Student: The target is an antibiotic biosynthesis monooxygenase from Photobacterium: MIYLLAEIKANSHCIEKAKALLESLIAPTHLEAGCESYKLFADQNEAGLFVMQEVWLSQAHLDAHLESAHFLNFLTTADEYKLFEYVKLRPMNLVG

The starting design is a 91-residue minibinder: NGSRVMSIPAFMLEVLLRPDGKFVIALLRMFLPGEDLEEKFRLIEELARRGEFREAMREAIRRAKEKYGEKPSLRQVLREVLKVVEERRRQ

Predicted structure:
Amino acid sequence: MIYLLAEIKANSHCIEKAKALLESLIAPTHLEAGCESYKLFADQNEAGLFVMQEVWLSQAHLDAHLESAHFLNFLTTADEYKLFEYVKLRPMNLVG
Amino acid sequence: NGSRVMSIPAFMLEVLLRPDGKFVIALLRMFLPGEDLEEKFRLIEELARRGEFREAMREAIRRAKEKYGEKPSLRQVLREVLKVVEERRRQ
């Protein structure tokens, strides 16, 4: 099991576009083999701060996700329109 | 800890530099869909098996920056990848 929290900060002038692009990943990612969880959260206090909570059956499944058409479209659109300021990846161990 | 903070361009660079070359093959299929690139994909896989793909990718990025400035487009980088992998074909 791969447990991942991705903290993603939208640029302040494009928060709704950034949110919409992140939302577009959800349905197709749920259809992928080995996707055990894929949920988007918005921080209650910091506008434009999102967290994608992810669980993958294996590293190979996560690698396939990163090669998917929907993820590649996310990366290229995010870069083309400068939607995000940064990403912070937090690989995690399950404790409970 | 293992957490990392990076900009989206820096995150893109990290995935482009993955040593197995699979991300770059997927991008080539997406951005150059009318081209017959199967031989180039085999060259990328061979470089990856030999542990040489990461350096080939760094060279491609360096060439793209030299030709097009500090912010080359993804297509410009991918075109340089095709040239570098061909040059590194074993004969």

Where do they meet?

Tutor: The binder's opening loop runs along the target strand around V87 and L89, making backbone hydrogen bonds. Its first two helices cover a hydrophobic patch formed by target F71, L72 and L75, bordered by the target's acidic D63, E67 and D79. All the structures and changes in binding described here are predictions, not measurements.

Student: How does a candidate with the binder mutations S7H and F11Y fare?

Tutor: It ranks worse than the start. Loop residue S7 only grazes target E85 and Y86, while F11, in helix 1, rests against target F71 and L75. The candidate cannot be placed reliably. A hydroxyl may suit that greasy patch poorly, but either mutation could be responsible.

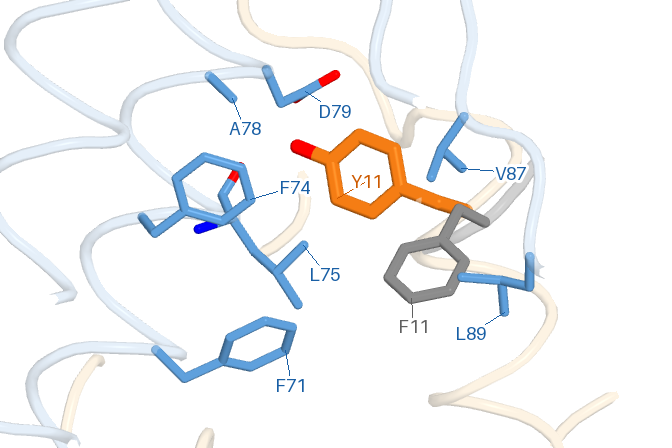
F11Y laid onto the starting pose, with the old side chain gray, the new one orange, and target residues including F71 and L75 blue. Here and below, any dashes link polar atoms that lie close in one sampled model; the text follows the consensus of the predictions, so the two can differ.

Student: What about I8V with R18A?

Tutor: The pair is predicted to be damaging. In helix 1, binder I8 contacts target D79, F84 and V87, and R18 forms a salt bridge with target D63. Both side chains shrink, but with no dependable new pose, I cannot say which loss matters.

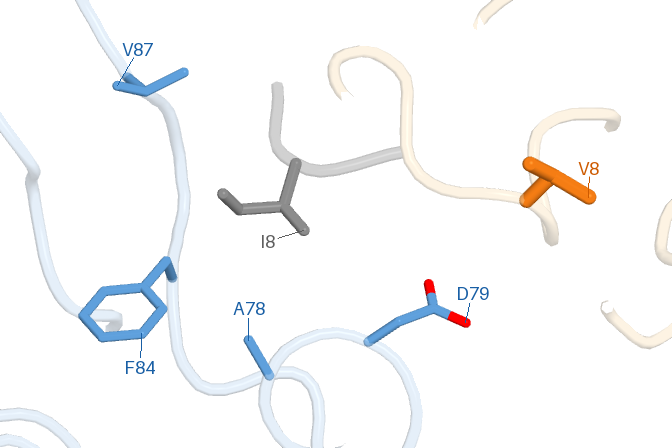
I8V laid onto the starting pose, beside target D79, F84 and V87.

Student: And L74M?

Tutor: The modelled interaction gets weaker. Binder L74, in helix 5, just brushes target T76, and the new complex is uncertain. So slight a contact does not explain the decline.

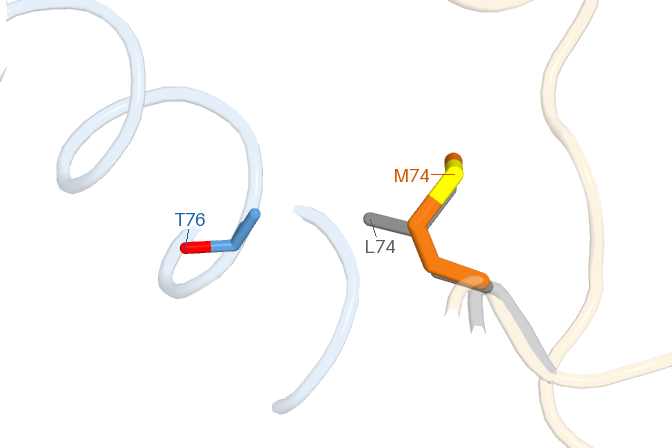
L74M laid onto the starting pose, near target T76.

Student: What does S3Y do?

Tutor: It is predicted to be tolerated, without gain, so the start remains the current lead. Serine and tyrosine both lie against target K88 and R90, suggesting that a ring adds little at this loop position.

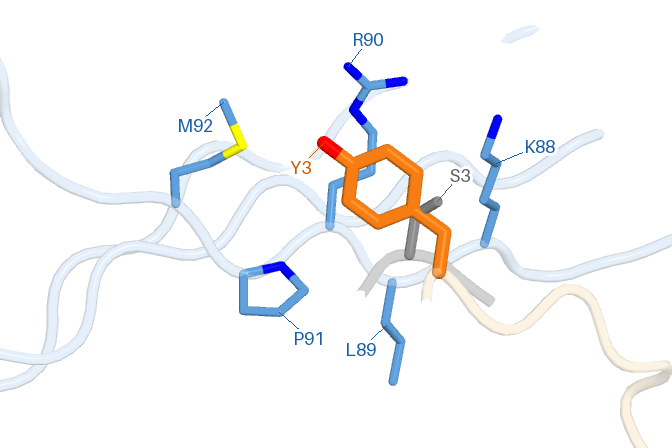
S3Y beside target K88 and R90.

Student: How about S7L?

Tutor: This candidate ranks worse. Serine's faint contact with target E85 and Y86 gives way to an unresolved pose. Both candidates that enlarge this loop residue lose ground, so space may be limited.

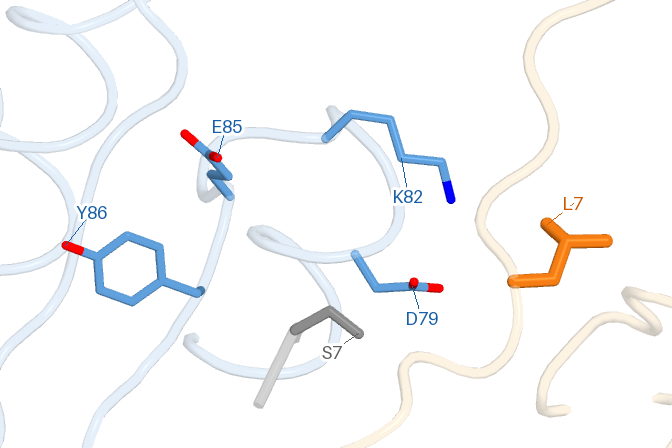
S7L laid onto the starting pose, near target E85 and Y86.

Student: What happens with I8F?

Tutor: It ranks better and becomes the current lead. Phenylalanine keeps the contacts with target F84 and V87, trades target D79 for A78 and the target's own I8, and gains a backbone hydrogen bond with target E85. The larger ring probably fills this hydrophobic pocket more fully, although binder F11 loses touch with target F71.

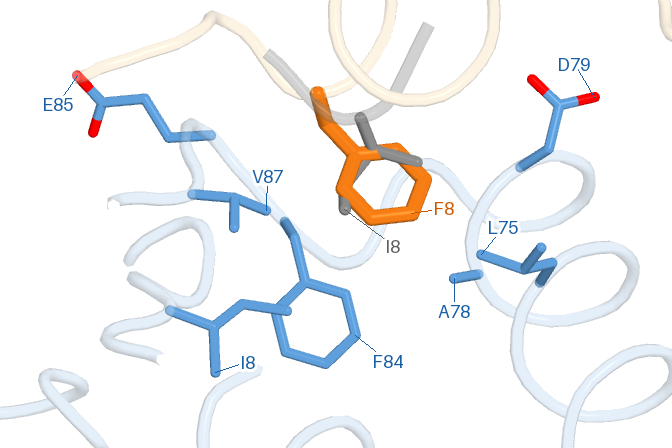
Binder I8F among target I8, A78, F84, E85 and V87.

Student: And V5A on that lead?

Tutor: It is predicted to be damaging. In the opening loop, V5 sits against target Y86 and K88. The alanine candidate has no trustworthy pose, but a lone methyl group plausibly covers too little of the strand.

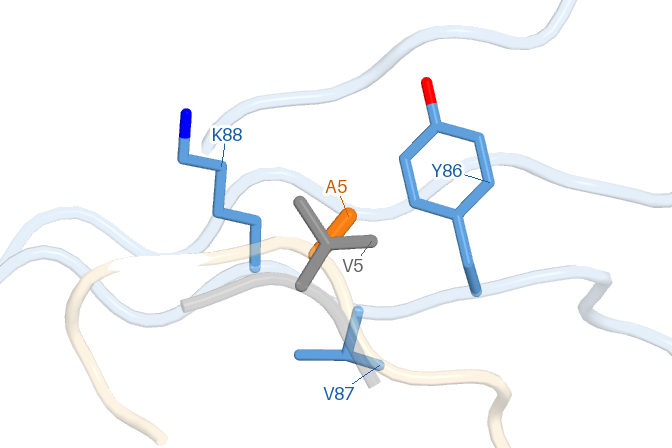
V5A beside target Y86, V87 and K88.

Student: What comes of K22H?

Tutor: The ranking is essentially unchanged, so K22 stays. This helix 2 lysine leans on target E67, whereas histidine hardly reaches it. Despite the opposite charges, that contact seems to contribute little.

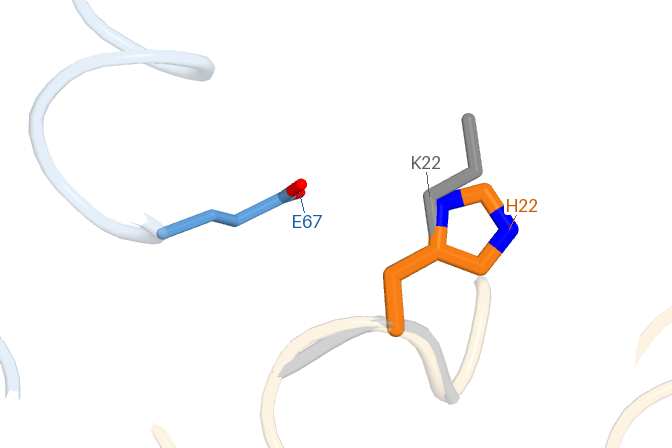
K22H near target E67.

Student: How does R18H do?

Tutor: It ranks worse. Arginine pairs with target D63, and histidine leaves the binder's placement in doubt. Histidine is shorter and mostly neutral, but this result cannot distinguish the cost of a lost salt bridge from that of an awkwardly fitting ring.

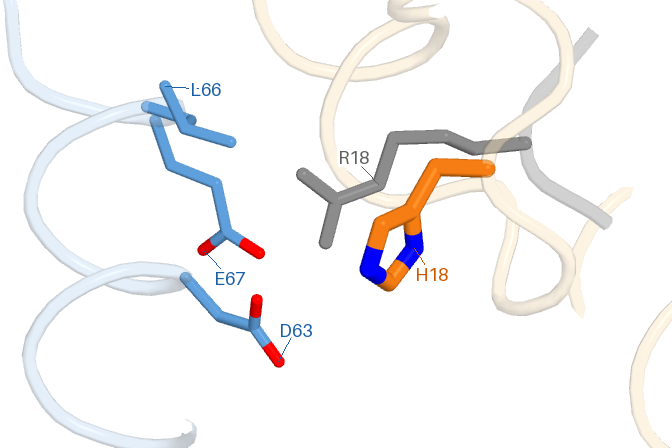
R18H near target D63, L66 and E67.

Student: What about F23A?

Tutor: The modelled interaction gets much stronger, and this candidate becomes the current lead. In helix 2, F23 contacts target L66, L72 and L75, while alanine merely skims target E67 and L72. The gains appear elsewhere: binder F8 reaches target F74 and L75, and binder F11 regains target F71. I infer that the bulky ring keeps helix 1 from settling against the target.

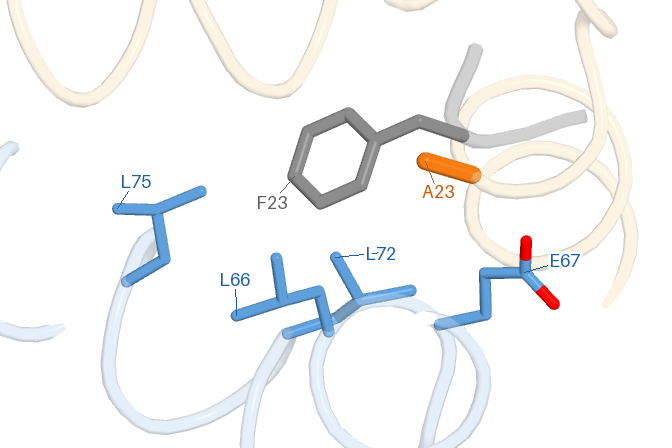
F23A among target L66, E67, L72 and L75.

Student: And P19I?

Tutor: It ranks far better and is carried forward. Proline, in the loop after helix 1, has no consistent target contact, but isoleucine lies against target L66 and E67. Backbone hydrogen bonds also appear from binder D20 to target E67 and from binder L74 to target D79. Added hydrophobic contact and a freer backbone may outweigh binder F11 leaving target L75 and binder K22 leaving target E67.

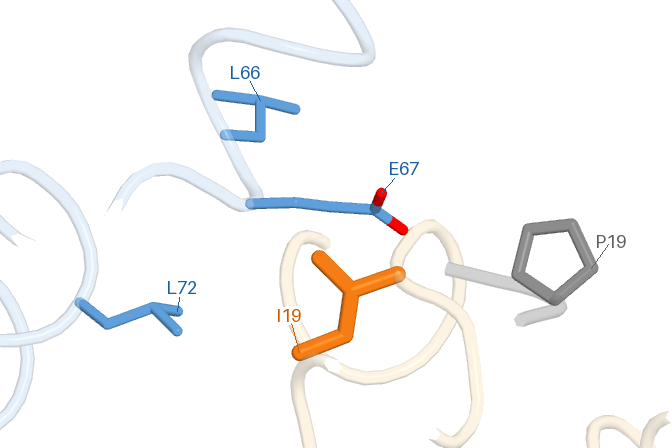
P19I near target L66 and E67, with the old binder laid onto the new pose.

Student: What do A23E and L27F do together?

Tutor: They are predicted to be severely damaging. In helix 2, glutamate replaces alanine beside target E67, bringing like charges together, while F27 adds target L75 to leucine's contact with target L72. Binder M12 loses target L75, binder I19 loses target L66, and binder D20 loses its hydrogen bond. Repulsion, crowding or both could be at work.

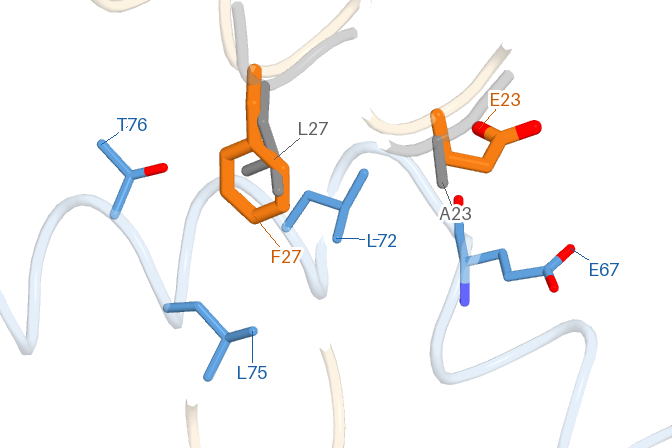
A23E and L27F near target E67, L72 and L75.

Student: How about F11I with L74Y?

Tutor: That candidate ranks far worse. In the current lead, F11 contacts target F71 and V87, and binder L74 meets target T76 and D79. No convincing pose emerges afterwards. Isoleucine may underfill one site or tyrosine crowd the other, but their effects cannot be separated.

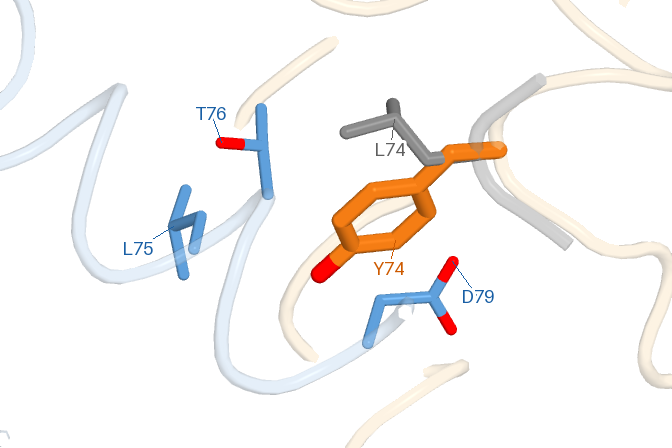
L74Y beside target L75, T76 and D79.

Student: And R4E with F31V?

Tutor: This pair is predicted to be advantageous, and both mutations join the current lead. Loop residue 4 loses its backbone hydrogen bond with target L89 and now only grazes the strand. In helix 2, valine keeps phenylalanine's contact with target T76. Binder D20 no longer sits close to the like charge of target E67, but the contacts do not clearly explain the gain, and neither mutation can take the credit alone.

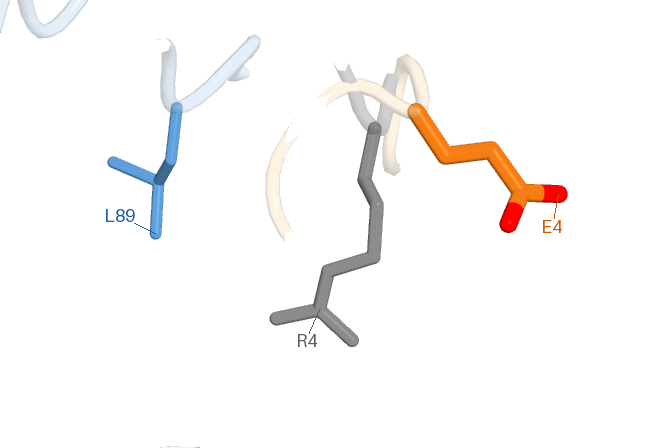
R4E near target L89.

Student: What happens with R18L?

Tutor: It ranks about the same, so arginine stays. Leucine exchanges the salt bridge with target D63 for hydrophobic contact with target L66. In this lead, the bridge appears dispensable.

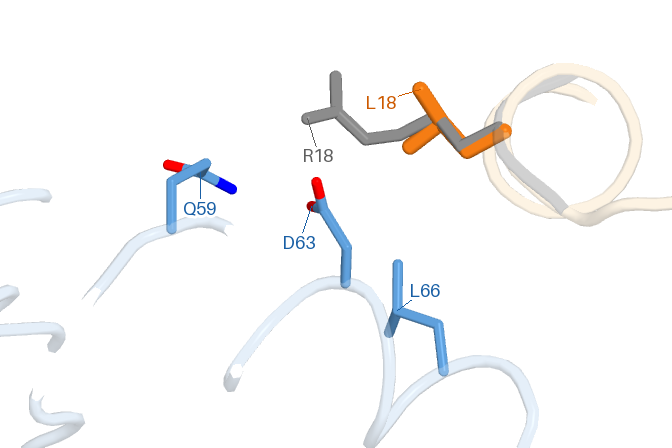
R18L near target Q59, D63 and L66.

Student: What does G2S do?

Tutor: The modelled interaction holds steady, and the mutation is not kept. Glycine, in the opening loop, scarcely meets target L89 and P91. Serine rests on target P91, while binder D20 again nears the charge of target E67. These may be minor or offsetting effects.

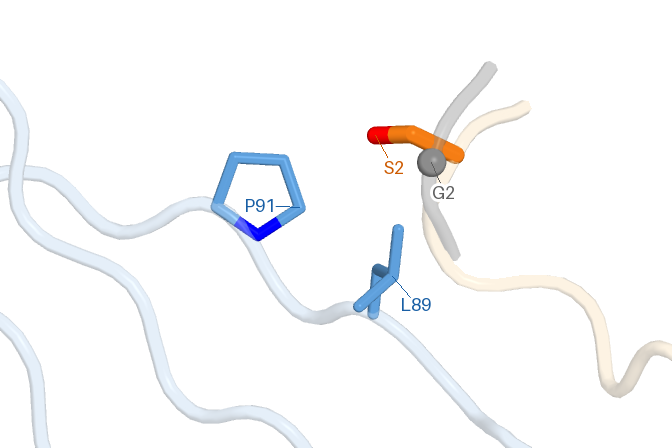
G2S beside target L89 and P91.

Student: How about D20S?

Tutor: It is predicted to be tolerated, leaving the current lead in place. Serine keeps this loop's backbone hydrogen bond to target E67 and adds another hydrogen bond to it. Competition from water may make that extra bond worth little.

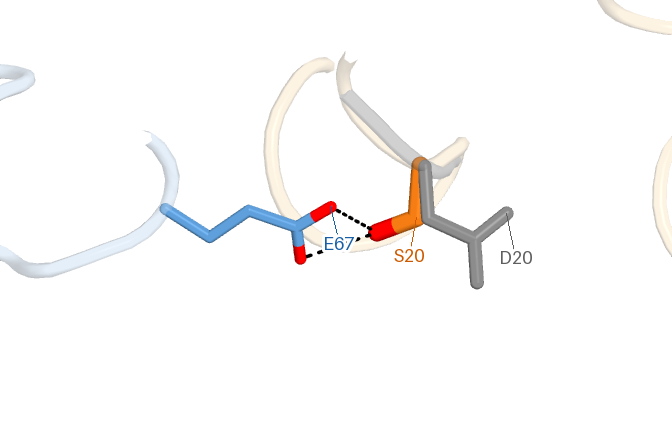
D20S beside target E67.

Student: And G2N with R18N?

Tutor: The ranking hardly moves, so neither is kept. Like glycine, N2 only brushes target L89 and P91. Binder N18 gives up the bridge to target D63 and just reaches target E67, whose charge binder D20 again approaches. This also suggests that the lead can do without the bridge.

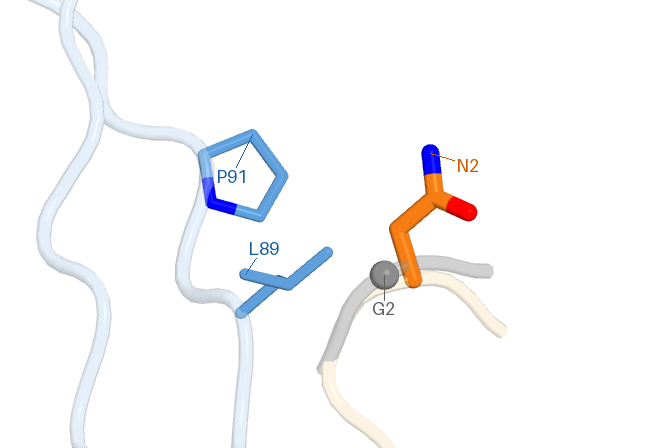
G2N near target L89 and P91.

Student: Which candidate is best overall?

Tutor: The one carrying R4E, I8F, P19I, F23A and F31V ranks far better than the start and has a confidently predicted interface: NGSEVMSFPAFMLEVLLRIDGKAVIALLRMVLPGEDLEEKFRLIEELARRGEFREAMREAIRRAKEKYGEKPSLRQVLREVLKVVEERRRQ

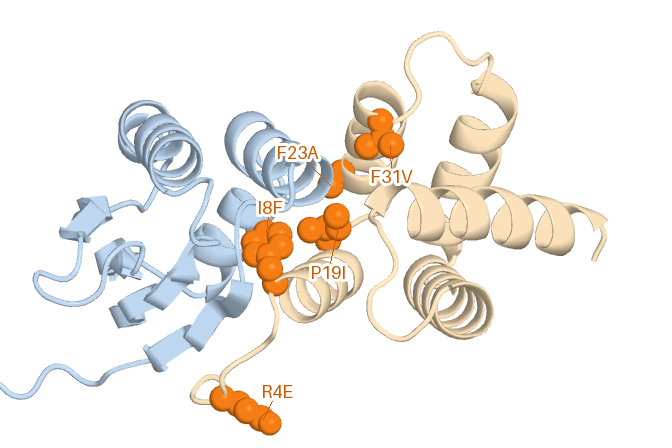
The whole final complex, with the target pale blue, the binder pale orange, and side chains that differ from the start as orange spheres.

Student: So what does this target want from a binder?

Tutor: The predictions favor a hydrophobic face beside a backbone pairing. Binder V5 covers target Y86 and K88, while binder M6 hydrogen-bonds to the backbone of target V87. An aromatic ring at binder position 8 fills the pocket by target F74, A78 and F84, and binder F11, M12 and V15 cover the patch around target F71 and L75. The predictions also favor a branched hydrophobic residue at binder position 19, against target L66, and a small one at 23. Binder L27, M30, V31 and L74 complete the face along target L72, T76 and D79.

Binder positions 2, 3, 20 and 22 accept the substitutions tried, and 18 accepts leucine or asparagine in the best design, though histidine ranks worse in an earlier one. Avoid shrinking binder V5, enlarging S7 or putting methionine at 74. Paired mutations also argue, less directly, against replacing F11, shrinking position 8, enlarging L27 or placing an acid at 23 beside target E67.